The target is a DUF4815 domain-containing protein from a Caulobacteraceae bacterium, or possibly a single domain of it.

Target sequence: MPLEVLPYKASAAIPVQYQQNAVVDFADDRTRYGRTKGSPYYVFDLTFANREPSEFHAFQAFWEAHYPDTAFEYTEPLIRTITTGSITSGQATLTVASTSTWAANQGIRVTGAGSAGSDLVTTVSSIAGSVLTLAANASTTVTSAKVGRIIKMSCYFISSVSYEIDAACAVTYRVRVEGTATS

The site spans a helix, a neighbouring strand and adjoining loops, and its partner is a 65-residue minibinder.

Starting binder: GHRRRRITRRNKRGNIISLIIERDDDREPRVYVDIETKKGTLRNSKLSAEHFEAALRFFRLLAAL

A model of the two together, with the target as the first chain:
């Protein structure tokens, strides 16, 4: 069953921590022992700056429906330029310097390779050598264009929502989430 | 002395919206907006004494929804 999608996009500069639960004990000589417990996950501090009260009200309803134990998908592409690449119009074969950080079914954005100067947003179908074969063709030839990974996350809210209001009644709100990548 | 006034409204979603005004004898009033939900109360993290009119407008908007 597909997760409900959080439709609002957080402000830039999202702090991220990569977490692994650990059990820590101390020996009689105060030597620290630790071991990992469970799968690792990410913790995000999301900020939504200067938003309309109606957006905040809708977000509060989404938070109320999902906090603390109902998963949701965070679909804002965490577009991080991680390499450059070249692809020819009409082709799906994107050449990059290294494919070692890529896997099939991952989201990908190739700057300017879409129609009418837009970005090509698609997924990786397969990998061979220095080439990522994409699920969609480029509409525009690009050379050494910025290439970023789009990350979908399965998330839980792990805090309540804090907010502040400025003189114009714009709302800035914040929440902490934890999540794992699903693509 | 210390005085607190609370104006409370229930909106259509069933949330309880409160405008809270606190006043001490020697201090400027402080204003809060609380949103009570089934999952907890959301309070503005910054006192909006200098933004009292905005807090009141925000309260009215939420209470009407």
């Amino acid at each position: 069953m597909p997760l409900e999608v959080l439709p609002y996009k957080a402000s830039a500069a999202i702090p991220v921590q990569y977490q692994q639960n650990a059990v820590v004990d101390f020996a009689d000589d105060r030597t620290r022992y630790g071991r990992t417990k469970g799968s690792p996950y990410y913790v995000f501090d999301l900020t939504f700056a200067n938003r309309e009260p109606s957006e905040f009200h809708a977000f509060q309803a989404f938070w109320e429906a999902h906090y603390p134990d109902t998963a949701f998908e965070y679909t804002e592409p965490l577009i991080r330029t991680i390499t450059t690449g070249s692809i020819t119009s009409g082709q799906a074969t994107l050449t990059v310097a290294s494919t070692s950080t890529w896997a099939a079914n991952q989201g990908i954005r190739v700057t300017g390779a879409g129609s009418a100067g837009s970005d090509l947003v698609t997924t990786v179908s397969s990998i061979a050598g220095s080439v990522l074969t994409l699920a969609a063709n480029a509409s525009t030839t690009v050379t050494s264009a910025k290439v970023g990974r789009i990350i979908k996350m399965s998330c839980y809210f792990i805090s309540s929502v804090s907010y502040e209001i400025d003189a114009a009644c714009a709302v800035t709100y914040r929440v902490r989430v934890e999540g794992t990548a699903t693509s | 002395g210390h005085r607190r006034r609370r104006i409370t409204r229930r909106n259509k979603r069933g949330n309880i919206i409160s405008l809270i005004i606190e006043r001490d004898d020697d201090r400027e009033p402080r204003v809060y907006v609380d949103i009570e939900t089934k999952k907890g109360t959301l309070r503005n993290s910054k006192l909006s004494a200098e933004h009292f009119e905005a807090a009141l407008r925000f309260f009215r908007l939420l209470a009407a929804l």

The target helix presents Pro53, Phe56, His57, Gln60, Trp63 and Glu64, while the strand contributes Tyr163 and Ile165. All structures and binding outcomes here are computed predictions, not measurements. Each step makes one replacement in the parent, the best design so far.

## Step 1: position 62

Changing leucine 62 to tyrosine in the binder's helix is predicted to be helpful. Leucine touches only target His57, whereas tyrosine also reaches Phe56 and hydrogen-bonds to Gloss60's side of the site. A ring with a polar tip appears to suit this mixed surface, despite some packing lost elsewhere. This design becomes the parent.

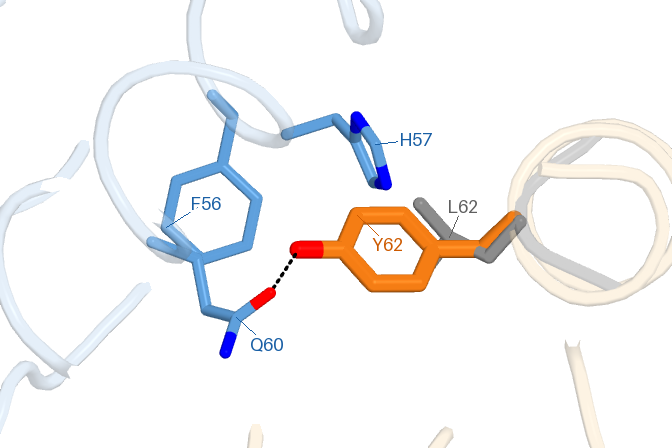
Leucine 62 (gray) to tyrosine (orange), with target Phe56, His57 and Gln60 in blue. Throughout, dashed lines are the polar contacts of just the one model drawn; the text counts only contacts that most of the models share.

## Step 2: position 3

Arginine 3 to proline, in the binder's first strand, is expected to hurt. Neither residue contacts the target steadily, so the interface offers no explanation. Proline, lacking a backbone amide hydrogen, may disturb the strand.

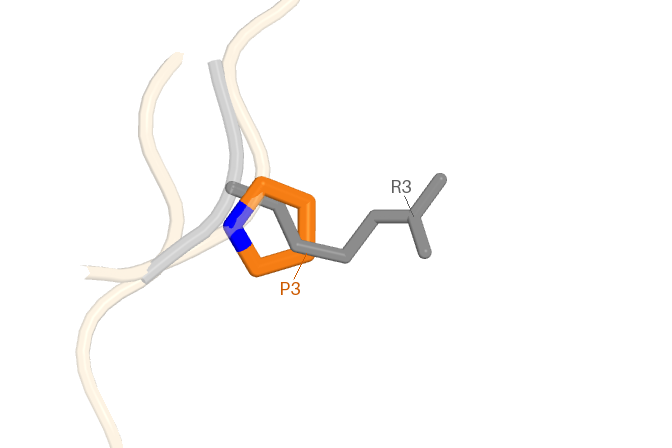
Arginine 3 to proline, with no target residue close enough to draw.

## Step 3: position 62

Tyrosine 62 to lysine is predicted to be very harmful. The binder can no longer be placed reliably on the target. A flexible, charged chain is presumably a poor substitute for the ring against target Phe56 and His57.

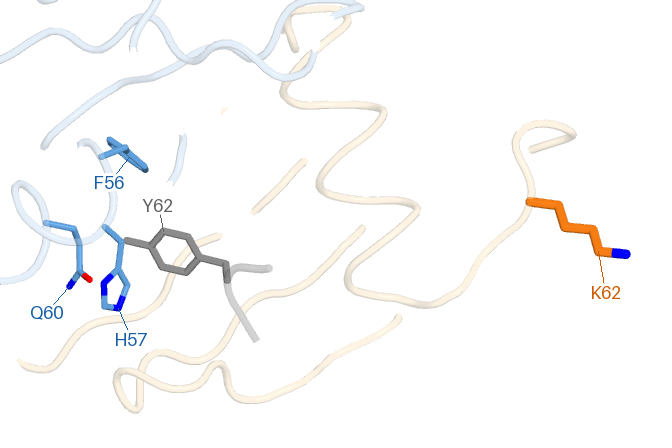
Tyrosine 62 to lysine, overlaid on the parent's pose beside target Phe56, His57 and Gln60.

## Step 4: position 58

In the same helix, phenylalanine 58 to leucine is expected to hurt severely. The parent's ring rests against target Pro53, Phe56, Tyr163, Ile165 and Val171, but the variant's binding arrangement is uncertain. Leucine is probably too small to span this hydrophobic patch.

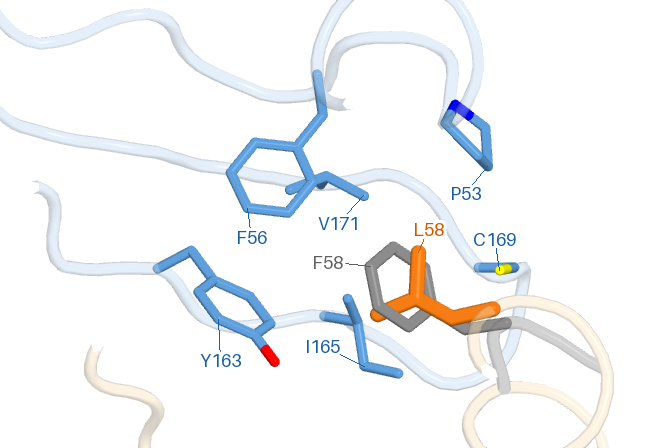
Phenylalanine 58 to leucine, with target Pro53, Phe56, Tyr163, Ile165, Cys169 and Val171.

## Step 5: position 62

Tyrosine 62 to phenylalanine is predicted to be strongly harmful. The ring still meets target Phe56 and His57, but the hydrogen bond to Gln60 disappears, and binder Thr37, Lys38 and Phe58 also lose contacts. Since only the hydroxyl is removed, it seems central to tyrosine's advantage.

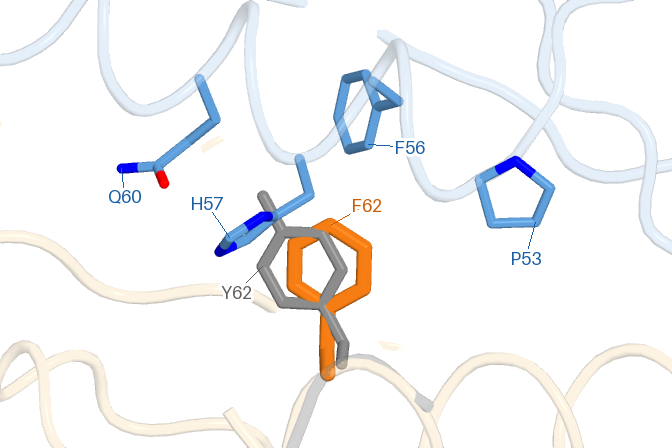
Tyrosine 62 to phenylalanine, near target Pro53, Phe56, His57 and Gln60.

## Step 6: position 42

In the binder's fourth strand, leucine 42 to tryptophan is expected to hurt greatly. Tryptophan retains leucine's contacts with target Gln60, Trp63, Val161 and Tyr163 and adds Phe56. These gains do not explain the result, though the bulky ring may be hard to accommodate.

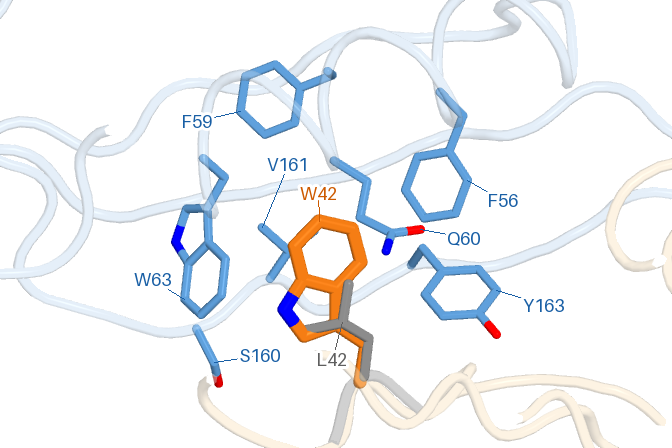
Leucine 42 to tryptophan, among target residues including Phe56, Gln60, Trp63, Val161 and Tyr163.

## Step 7: position 38

Lysine 38 to methionine is predicted to be harmless, without clear benefit, so the parent stays. Both residues hydrogen-bond to target Glu64 through the loop's backbone, which probably makes the side chain less important.

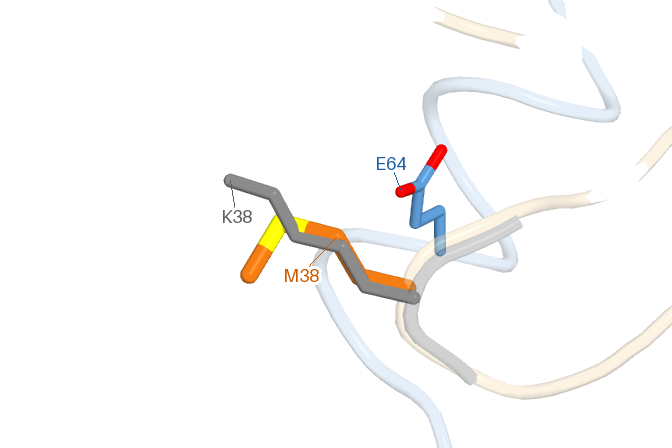
Lysine 38 to methionine, beside target Glu64.

## Step 8: position 44

The loop replacement asparagine 44 to serine is expected to help. Asparagine touches target Tyr163 and Ile165, and serine only Tyr163. However, binder Val33 now reaches target Ile165, binder Ser45 meets target Glu164, and binder Arg13 hydrogen-bonds to the backbone of target His57. The smaller residue may let its neighbours settle against the target strand. Ser44 joins Tyr62 in the new parent.

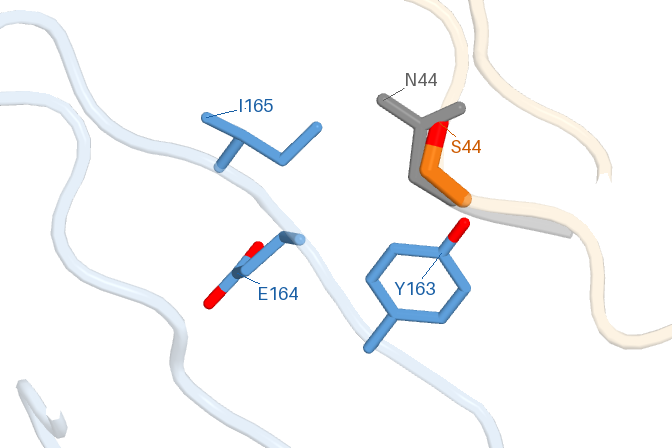
Asparagine 44 to serine, with target Tyr163, Glu164 and Ile165.

## Step 9: position 35

Isoleucine 35 to histidine, in the binder's third strand, is predicted to be highly harmful. Isoleucine lies against target Tyr163, whereas histidine yields no dependable model of the complex. A polar ring may upset hydrophobic packing at the interface or within the binder.

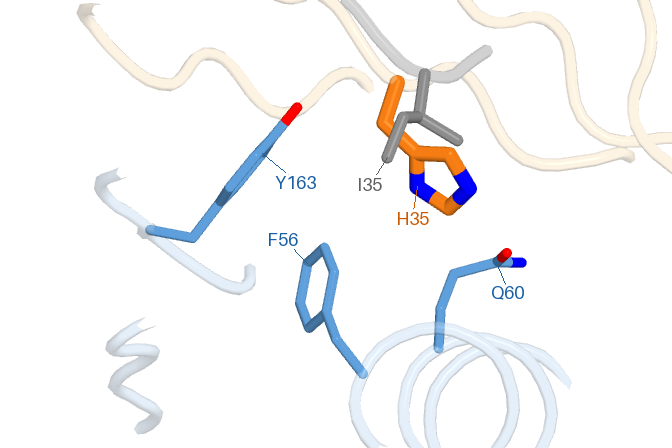
Isoleucine 35 to histidine, superimposed on the parent's pose near target Phe56, Gln60 and Tyr163.

## Step 10: position 54

Alanine 54 to proline is expected neither to help nor to hurt, and is not kept. Although proline often disrupts helices, it preserves this helical position's contact with target Ala167. Contacts lost by binder Lys38 and His51 carry no evident cost.

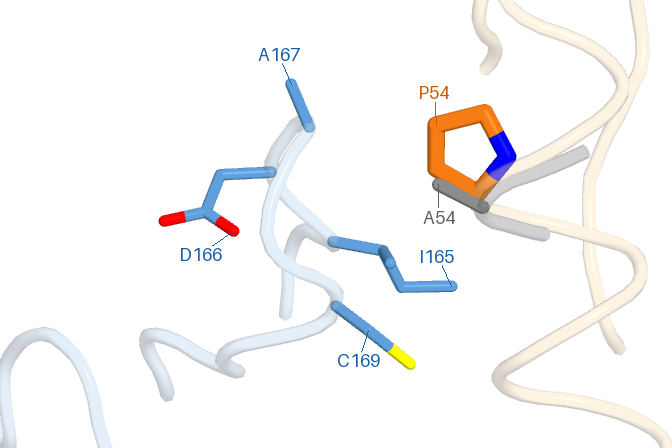
Alanine 54 to proline, beside target Ile165, Asp166, Ala167 and Cys169.

## Step 11: position 58

Phenylalanine 58 to methionine is predicted to be very harmful. Methionine covers most of the same patch but misses target Tyr163, and binder Arg13 loses contacts with target His57 and Ala61. Hydrophobicity alone seems insufficient without the ring's breadth and rigidity.

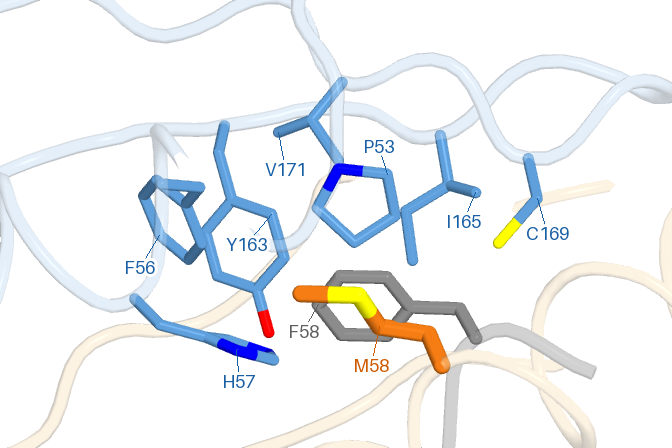
Phenylalanine 58 to methionine, among target residues including Pro53, Phe56, Tyr163, Ile165 and Val171.

## Step 12: position 43

Arginine 43 to methionine is predicted to be harmless but no improvement, leaving the parent unchanged. Either residue at this fourth-strand position only grazes target Tyr163, so the charge probably contributes little.

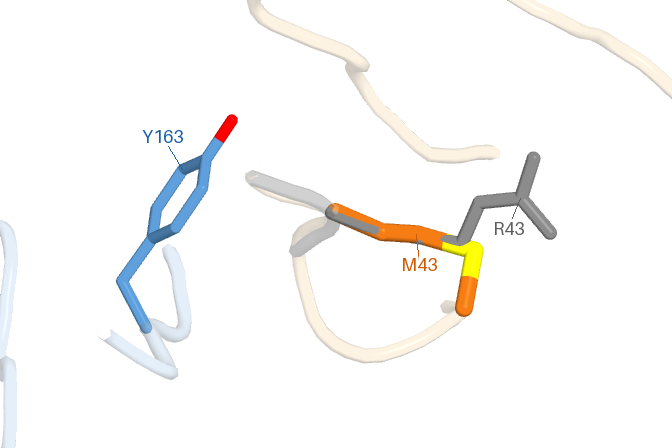
Arginine 43 to methionine, near target Tyr163.

## Step 13: position 39

Lysine 39 to tyrosine is expected to make little difference and is not adopted. This loop residue still lies against target Trp63 and Glu64 and hydrogen-bonds to the backbone of Tyr67. New packing against target Tyr67 and Pro68 may be offset by the lost hydrogen bond to the Glu64 backbone.

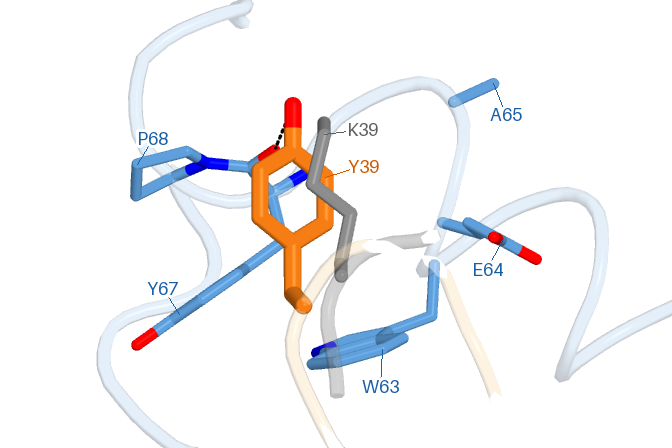
Lysine 39 to tyrosine, with target Trp63, Glu64, Ala65, Tyr67 and Pro68.

## Step 14: position 37

In the same loop, threonine 37 to glutamine is predicted to be harmful. Glutamine keeps threonine's contacts with target Gln60 and Glu64, adds a hydrogen bond to Gln60 and reaches Trp63. Binder Leu42 meanwhile loses its contact with Trp63, suggesting that the longer side chain displaces useful packing.

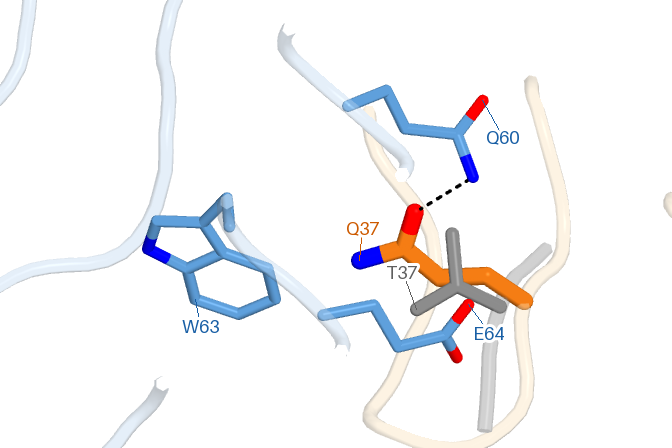
Threonine 37 to glutamine, beside target Gln60, Trp63 and Glu64.

## Step 15: position 42

Leucine 42 to isoleucine is predicted to be harmless, roughly matching the parent, which is retained. Both isomers contact target Trp63, Val161 and Tyr163. Given the result with tryptophan, size appears to matter more than branching.

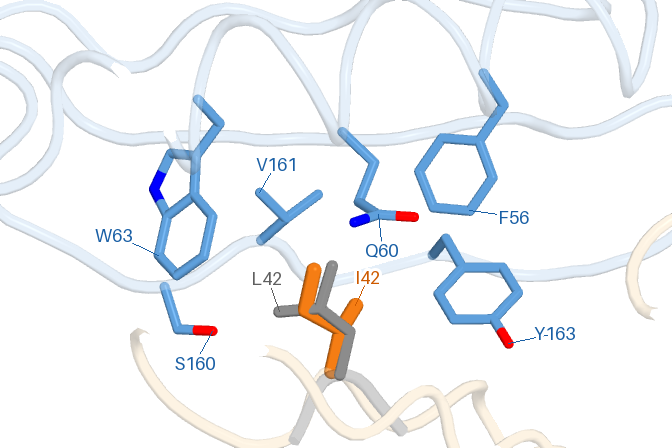
Leucine 42 to isoleucine, among target residues including Trp63, Val161 and Tyr163.

## Step 16: position 44

Serine 44 to isoleucine is expected to hurt badly. Like asparagine, isoleucine touches target Ile165 as well as Tyr163, and the packing that binder Val33 and Ser45 gained with serine disappears. This supports the idea that larger residues here obstruct their neighbours.

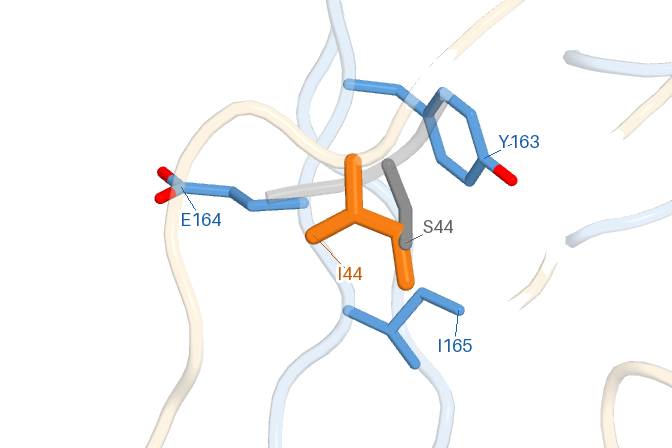
Serine 44 to isoleucine, with target Tyr163, Glu164 and Ile165.

## Step 17: position 58

Phenylalanine 58 to leucine, now in the parent carrying Ser44, is again predicted to be very harmful. This time the complex can be modelled, and leucine reaches target Pro53, Tyr163 and Ile165 but not Phe56 or Val171. As with methionine, incomplete coverage of the patch is the likely cause.

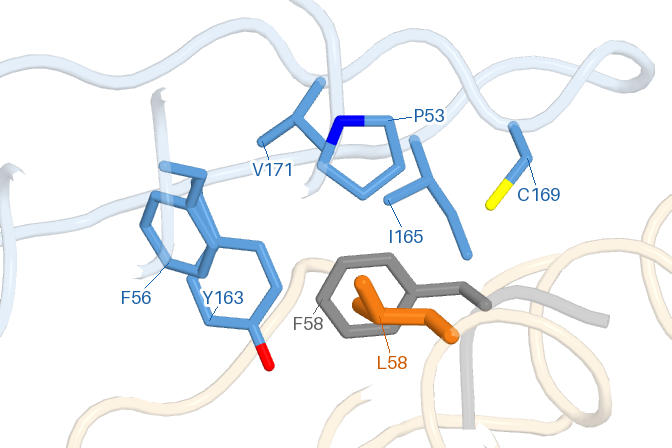
Phenylalanine 58 to leucine, beside target Pro53, Phe56, Tyr163, Ile165, Cys169 and Val171.

## The resulting design

The best design comes from step 8 and combines leucine 62 to tyrosine with asparagine 44 to serine. It is predicted to bind far better than the starting design, and its interface is modelled with confidence.

Final binder: GHRRRRITRRNKRGNIISLIIERDDDREPRVYVDIETKKGTLRSSKLSAEHFEAALRFFRLYAAL

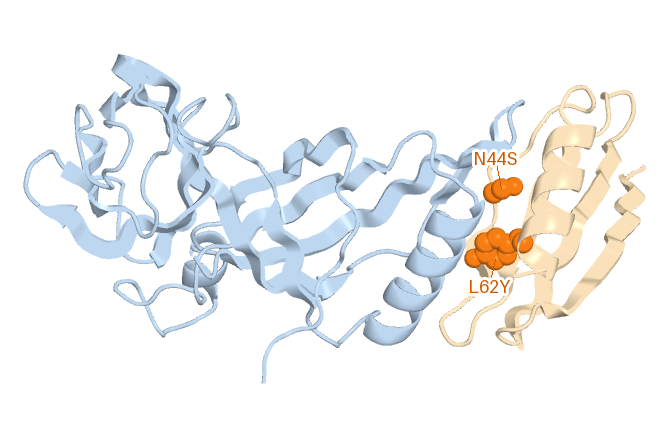
The final complex, with the target pale blue, the binder pale orange and the changed side chains as orange spheres.

The predictions favor a binder that bridges the target's helix and strand. Position 58 is best served by phenylalanine, covering target Pro53, Phe56, Tyr163, Ile165 and Val171, and position 62 by tyrosine, whose ring meets target Phe56 and His57 while its hydroxyl bonds to Gln60. Around target Tyr163, which binder Val33 and Ser45 hold through backbone hydrogen bonds, the preferred residues are a hydrophobic isoleucine at 35, a medium-sized aliphatic residue at 42 and a small serine at 44.

Binder positions 38, 39, 43 and 54 tolerate the replacements tried. The predictions argue against losing the ring at 58 or the hydroxyl at 62, adding bulk at 37, 42 or 44, and placing histidine at 35 or proline at 3. At this site, they favor side chains that fit alongside their neighbours over those that merely touch more of the target.